Researcher: The target is the flagellar basal body rod protein FlgB from Undibacterium: MTHNLQSVTTATVGLALDAATLRHQAIANNIANVNTEGYVPVQINFASYMEQLEQLSAPTQGKGSQKHSIGQLELEPVFDVNGNPAKVSLDTEVAAMAHNTVQYQALIKALNRHYAIMSSAVTDGKK

The starting minibinder is: MKELKKMRREILKLIFDANFDLLSPSQKSRFVKIMIRLIKQDDDDDDDDDEEVIEYFLEKLKQ

Modelled complex:
Amino acid sequence: MTHNLQSVTTATVGLALDAATLRHQAIANNIANVNTEGYVPVQINFASYMEQLEQLSAPTQGKGSQKHSIGQLELEPVFDVNGNPAKVSLDTEVAAMAHNTVQYQALIKALNRHYAIMSSAVTDGKK
Amino acid sequence: MKELKKMRREILKLIFDANFDLLSPSQKSRFVKIMIRLIKQDDDDDDDDDEEVIEYFLEKLKQ
């Protein structure tokens, strides 16, 4: 048996980074197709994202449930109330891309800090 | 110990702030419940700092 030291915090950040990566791809696709007739914009599927977060929030059972099917984060098409493709606004998509980049960088910094704290706790000989 | 718990709270607040405004009203309620469970997962003790973050999430849900 191997000890898995991966914390729920590390798994949660990893999921959030994956979501930010996928969100970046969606926004880039929408921008690239802003003038494409018939294009249906995409966004992250928040239902699947929240399902993954909810699985991480569940109490650890230690019984068979370690082998859970990791649902993949998904993109989904965006339609208006009439069933037509949603309108893409370039200004909105560019602002969303900048915001997503800042959030991704903040998560990376937080993860690195988390690992640095964990590494100090294991290897700190106490001078 | 305390540093890891503080960093965990900061990380969960970052994740909350990145996503909350993108959600529908029904998704916001579910998301807050999930985030509160994540905050409390490491121990069952009531921590004043955990409660501050939980209140932040709940205030955002109320407006």

Modeller: All structures and binding effects here are computed, so experiments might show otherwise.

Researcher: The first trial is L14K/F31L in the binder. Leu14 touches target Ala106, and Phe31 touches target Met50 and Leu53. What happens?

Modeller: Predicted affinity falls. Lys14 keeps its contact, but Leu31 loses target Leu53. Either the smaller side chain or a charge beside nonpolar surface could be responsible.

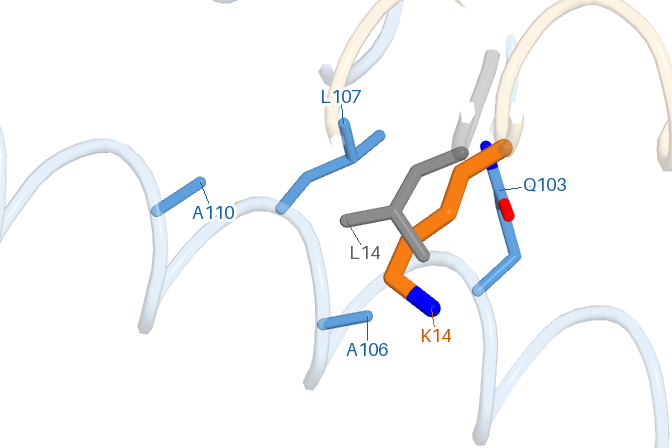
L14K near target Ala106 and Leu107, with the old side chain gray, the new orange and target residues blue. Only one of the repeated predictions is pictured each time, with dashes for its possible hydrogen bonds; some don't hold up in repeat predictions, and the text doesn't count them.

Researcher: And I15Y/N19Y? Ile15 rests on target Thr12 and Ala16; Asn19 hydrogen-bonds to target Arg23 and touches Phe46.

Modeller: The predicted loss is large, and the binder cannot be placed reliably. Two tyrosines may crowd this face of its first helix.

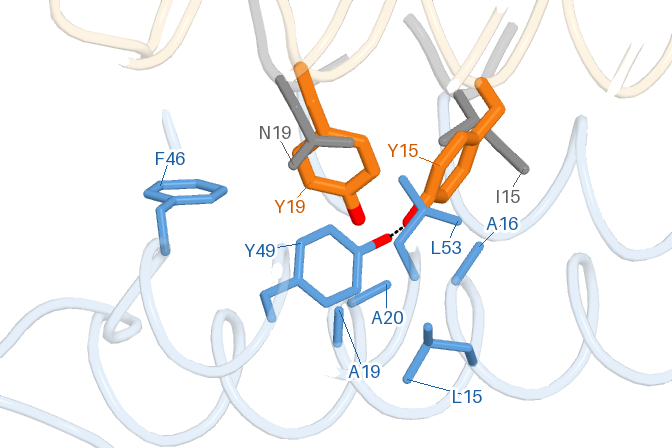
I15Y/N19Y near target Ala16 and Phe46.

Researcher: I11F/I15N/F31V revisits two positions and replaces Ile11, which contacts target Val13 and Ala110.

Modeller: Predicted affinity falls sharply, with no dependable bound arrangement. Added bulk, buried polarity and lost packing are all plausible causes.

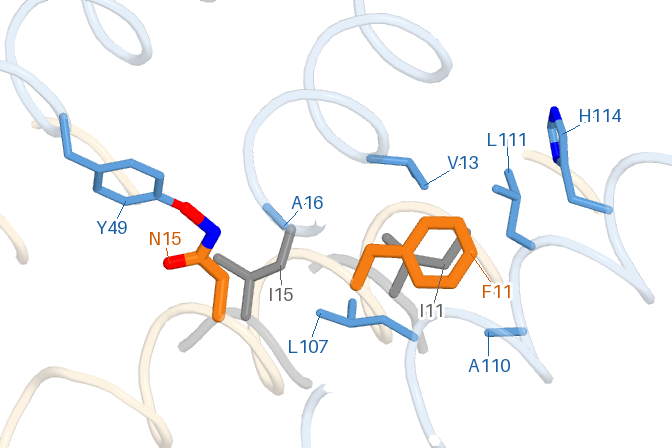
I11F/I15N near target Val13, Ala16 and Ala110.

Researcher: What about R8I/I11W/L23W/I34Y? Besides Ile11, it replaces Arg8, hydrogen-bonded to target Thr9; loop residue Leu23, on target Phe46; and Ile34, against target Met50, Leu53 and Glu54.

Modeller: It is expected to reduce affinity greatly. The complex is too uncertain to read, though three new aromatics may overfill the interface.

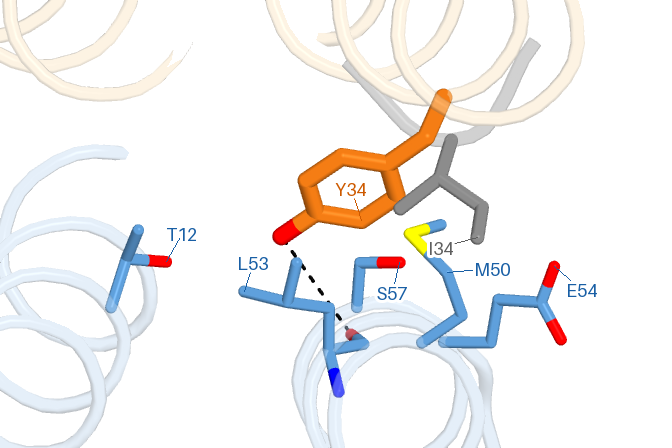
I34Y near target Met50, Leu53 and Glu54.

Researcher: L4F/I11A shrinks Ile11 and enlarges Leu4, which meets target Ile117 and Met118.

Modeller: Predicted affinity holds about level, so the parent stays. Phe4 contacts target His114 and Met118, while Ala11 only grazes target Val13 and Leu107. Position 11 seems to tolerate a small residue, at least alongside Phe4.

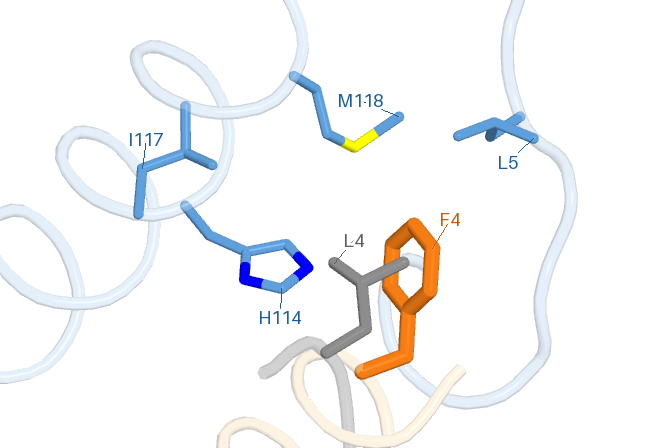
L4F near target His114, Ile117 and Met118.

Researcher: How does L12M/R37K/Q41R fare? Leu12 grazes target Thr12, and Arg37 target Glu54 and Ser57. Gln41 hydrogen-bonds to the target backbone from Leu56 to Ala58.

Modeller: There is little predicted change. Met12 settles on target Thr12, Lys37 on target Ser57, and Arg41 on target Val8, Ser57 and Pro59. That packing may offset the lost hydrogen bonds.

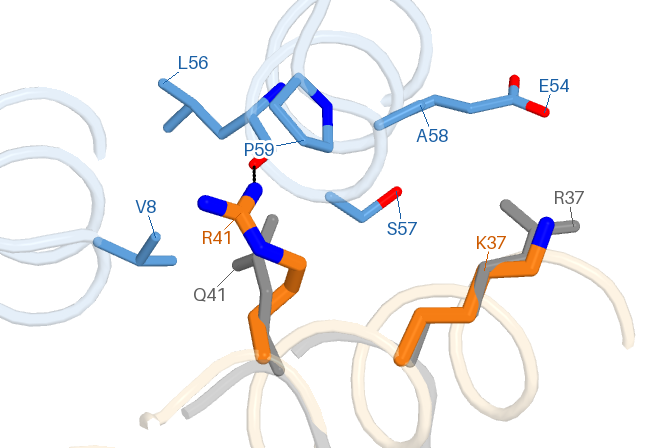
R37K/Q41R near target Val8, Ser57 and Pro59.

Researcher: E3Y/I34K replaces Glu3, on target Ile117, and Ile34, on the target's Met50 and Leu53 patch.

Modeller: Predicted affinity falls steeply, leaving no trustworthy placement. Lysine may suit that greasy patch poorly, but Tyr3 could contribute.

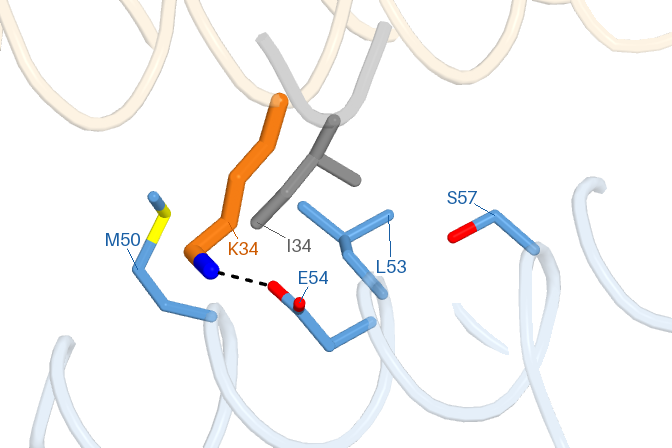
I34K near target Met50 and Leu53.

Researcher: And L22Q/I34W, changing Ile34 together with Leu22, which lies on target Phe46?

Modeller: That brings a predicted loss. Gln22 hydrogen-bonds to target Arg23, and Trp34 to target Ser57 and the Leu53 backbone. However, binder Glu3, Gln27 and Leu38 lose contacts, suggesting that the bulky ring shifts the fit.

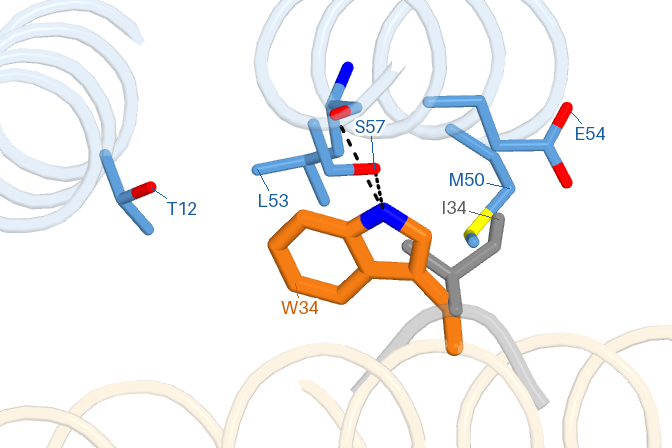
I34W near target Leu53 and Ser57.

Researcher: In R8E/L12F/L14I/F31Y, the old residues meet target Thr9, Thr12 (lightly), Ala106, and Met50 with Leu53, respectively.

Modeller: Affinity is expected to stay similar. Glu8 hydrogen-bonds to target His114, Phe12 meets target Thr9, Ile14 adds target Leu107, and Tyr31 keeps both partners. Binder Gln41 loses hydrogen bonds, perhaps cancelling any benefit.

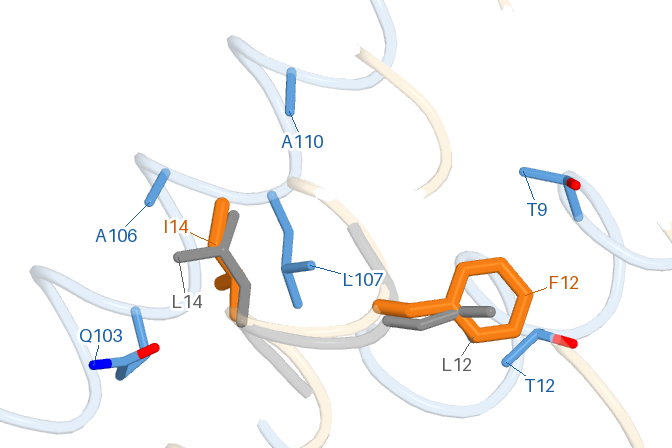
L12F/L14I near target Thr9, Ala106 and Leu107.

Researcher: What of L14I/D17N/Q41A? Leu14 touches target Ala106, Asp17 has no steady partner, and Gln41 bonds to the target backbone.

Modeller: Predicted affinity is essentially unchanged. Ile14 again adds target Leu107, Asn17 brushes target His99, and Ala41 touches target Val8. The Gln41 hydrogen bonds appear dispensable.

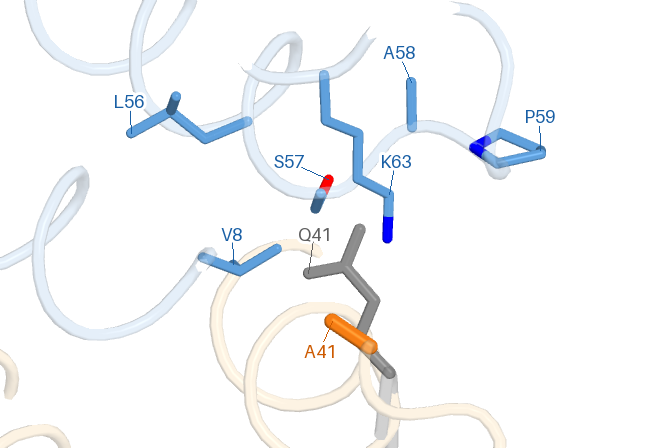
Q41A near target Val8, Leu56 and Ser57.

Researcher: A18I/L22D/I34L alters Ala18, on target Gln103; Leu22, on target Phe46; and Ile34, on target Met50, Leu53 and Glu54.

Modeller: The prediction is neutral, so the starting design remains the parent. Ile18 adds target Leu107, possibly compensating as Asp22 disengages and Leu34 loses target Leu53.

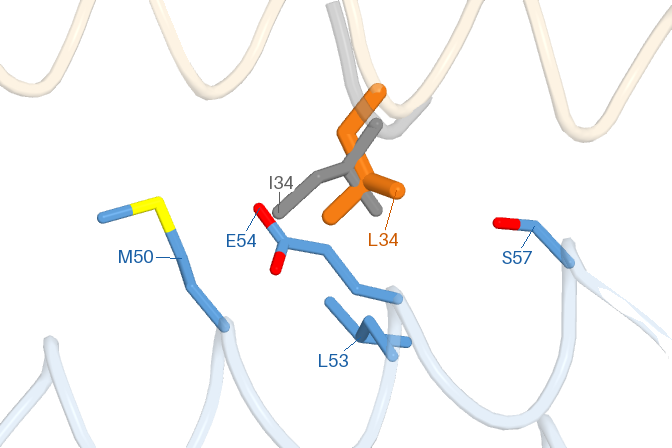
I34L near target Met50, Leu53 and Glu54.

Researcher: And M7N/L14I? Met7 lies against target Ala110, Arg113 and His114, and Leu14 against target Ala106.

Modeller: Predicted affinity rises sharply, and this becomes the parent. Asn7 hydrogen-bonds to target Arg113 and the Ala110 backbone, while Ile14 adds target Leu107. L14I appeared in neutral trials, which suggests that the short amide anchors the helix, though neither substitution is tested alone.

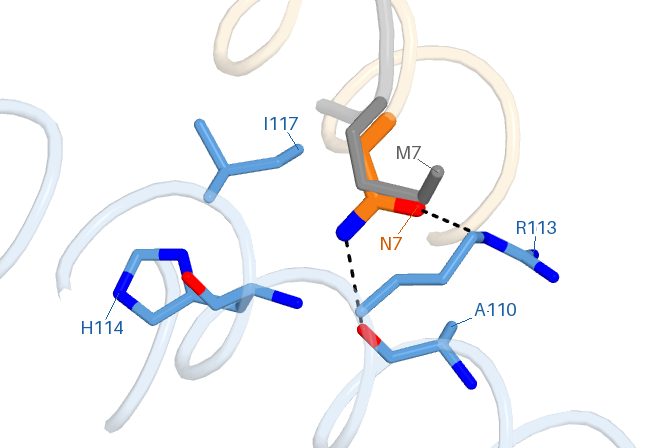
M7N near target Ala110 and Arg113.

Researcher: How about D17S/L23Y/Q27A/F31L? Here Asp17 brushes target His99 and Gln103, Leu23 touches target Phe46, Gln27 target Met50, and Phe31 target Phe46 and Leu53.

Modeller: It is expected to reduce affinity. Tyr23 adds target Met50, but Ser17 and Ala27 make only glancing contact, and Leu31 trades its partners for target Met50. Both F31L trials lose target Leu53, hinting that an aromatic ring's reach matters.

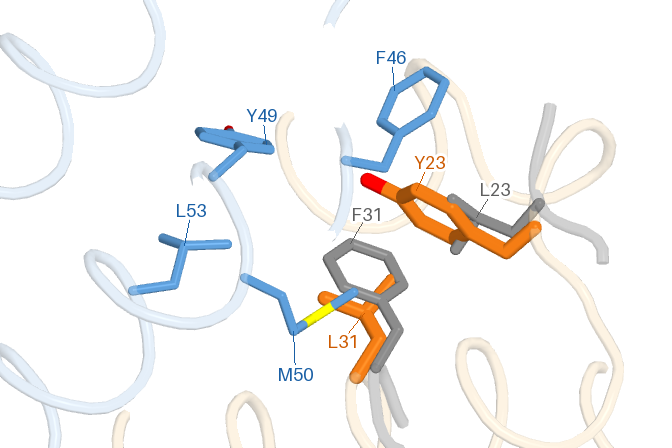
L23Y/F31L near target Phe46, Met50 and Leu53.

Researcher: M1W/R30V replaces Met1, which grazes target Thr2, and Arg30, which touches target Met50 and forms a salt bridge with Glu54.

Modeller: A large predicted loss follows. Trp1 only skims the target, while Val30 keeps target Met50 but cannot pair with Glu54. The missing salt bridge is the likelier cause, though it is not isolated.

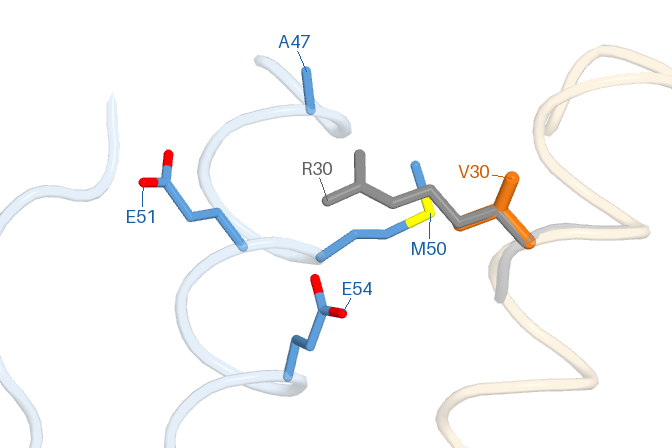
R30V near target Met50 and Glu54.

Researcher: What about R8Y/A18G/N19F/S26K? Arg8 now touches target Leu5, Ala18 target Gln103, and Asn19 target Arg23 and Phe46. Ser26 has no steady partner.

Modeller: This is expected to enhance affinity and becomes the parent. Tyr8 spans target Leu5, Val8 and Thr9. Phe19 gives up the hydrogen bond to target Arg23 and nestles among target Ala19, Phe46, Tyr49 and Gln103. Gly18 makes faint contact and Lys26 stays free, so broader aromatic packing probably explains the result.

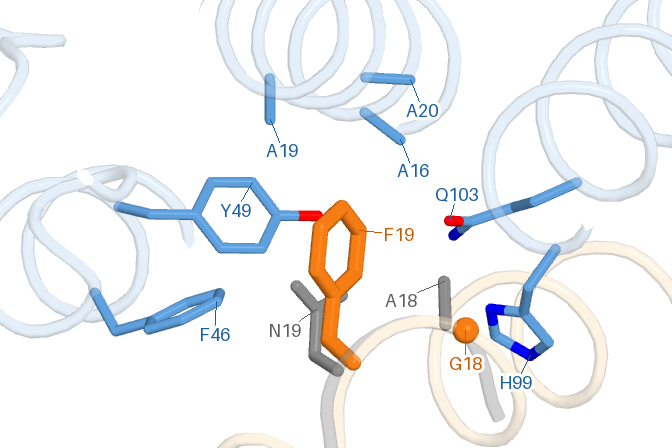
A18G/N19F near target Ala19, Phe46, Tyr49 and Gln103.

Researcher: And M1S/Q41A/D43S? Loop residues Met1 and Asp43 lack steady contacts; Gln41 touches target Val8 and Ser57 and bonds to the Leu56 backbone.

Modeller: There is a predicted gain, and all three carry forward. Ser1 brushes target Leu5 and Ile117, while Ala41 and Ser43 have no lasting partners. The contacts do not explain this result.

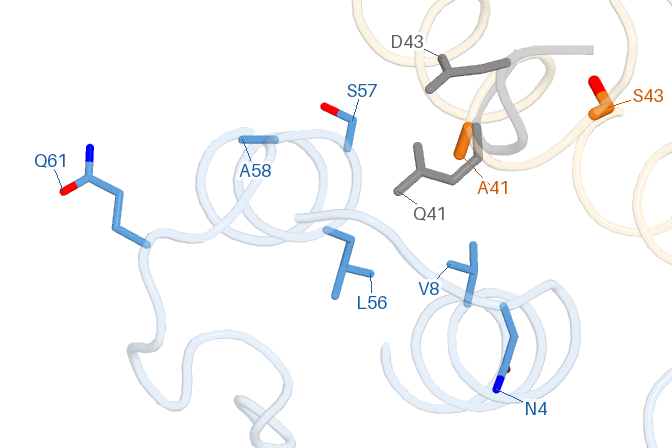
Q41A/D43S near target Val8, Leu56 and Ser57.

Researcher: N7E/L12F/F19I/L22Q changes Asn7, bonded to the target's Ala110 backbone; Leu12, grazing target Thr12; Phe19, in the site around target Tyr49; and Leu22, on target Arg23 and Phe46.

Modeller: Predicted affinity falls greatly. Glu7 forms a salt bridge with target Arg113 but loses the backbone bond, and Ile19 loses target Ala19 and Gln103. These losses may outweigh Phe12 packing against target Thr9 and Thr12 and Gln22 bonding to target Arg23.

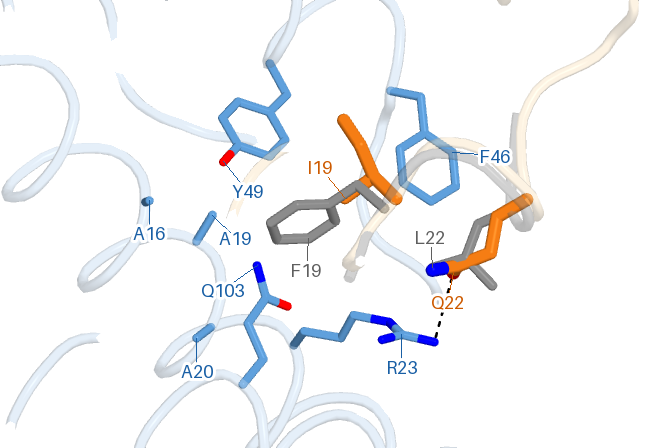
F19I/L22Q near target Arg23, Phe46 and Tyr49.

Researcher: Which design is best overall?

Modeller: The one carrying M1S/M7N/R8Y/L14I/A18G/N19F/S26K/Q41A/D43S, with a large predicted gain over the start: SKELKKNYREILKIIFDGFFDLLSPKQKSRFVKIMIRLIKADSDDDDDDDEEVIEYFLEKLKQ

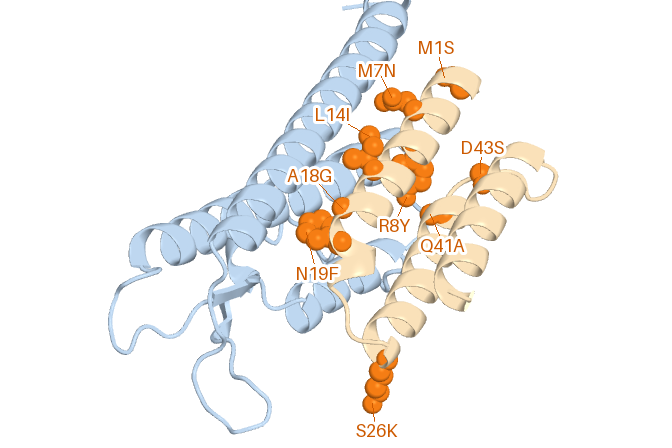
The final complex, with the target pale blue, the binder pale orange and substituted side chains as orange spheres.

Researcher: What does FlgB want from a binder?

Modeller: On the binder's first helix, the predictions favor a short hydrogen-bond donor at 7 for the target's Ala110 backbone, and aromatics at 8 and 19 for the patches around target Leu5 and Phe46. Isoleucines at 11, 14 and 15 supply the packing between them.

On the second helix, they favor Arg30 paired with target Glu54, plus an aromatic at 31 and a medium aliphatic residue at 34 against target Met50 and Leu53.

They argue against large rings at binder positions 11, 15 and 34, lysine at 14 or 34, glutamate at 7, and shrinking Phe19, Arg30 or Phe31. Because the substitutions come in groups, each preference remains an inference.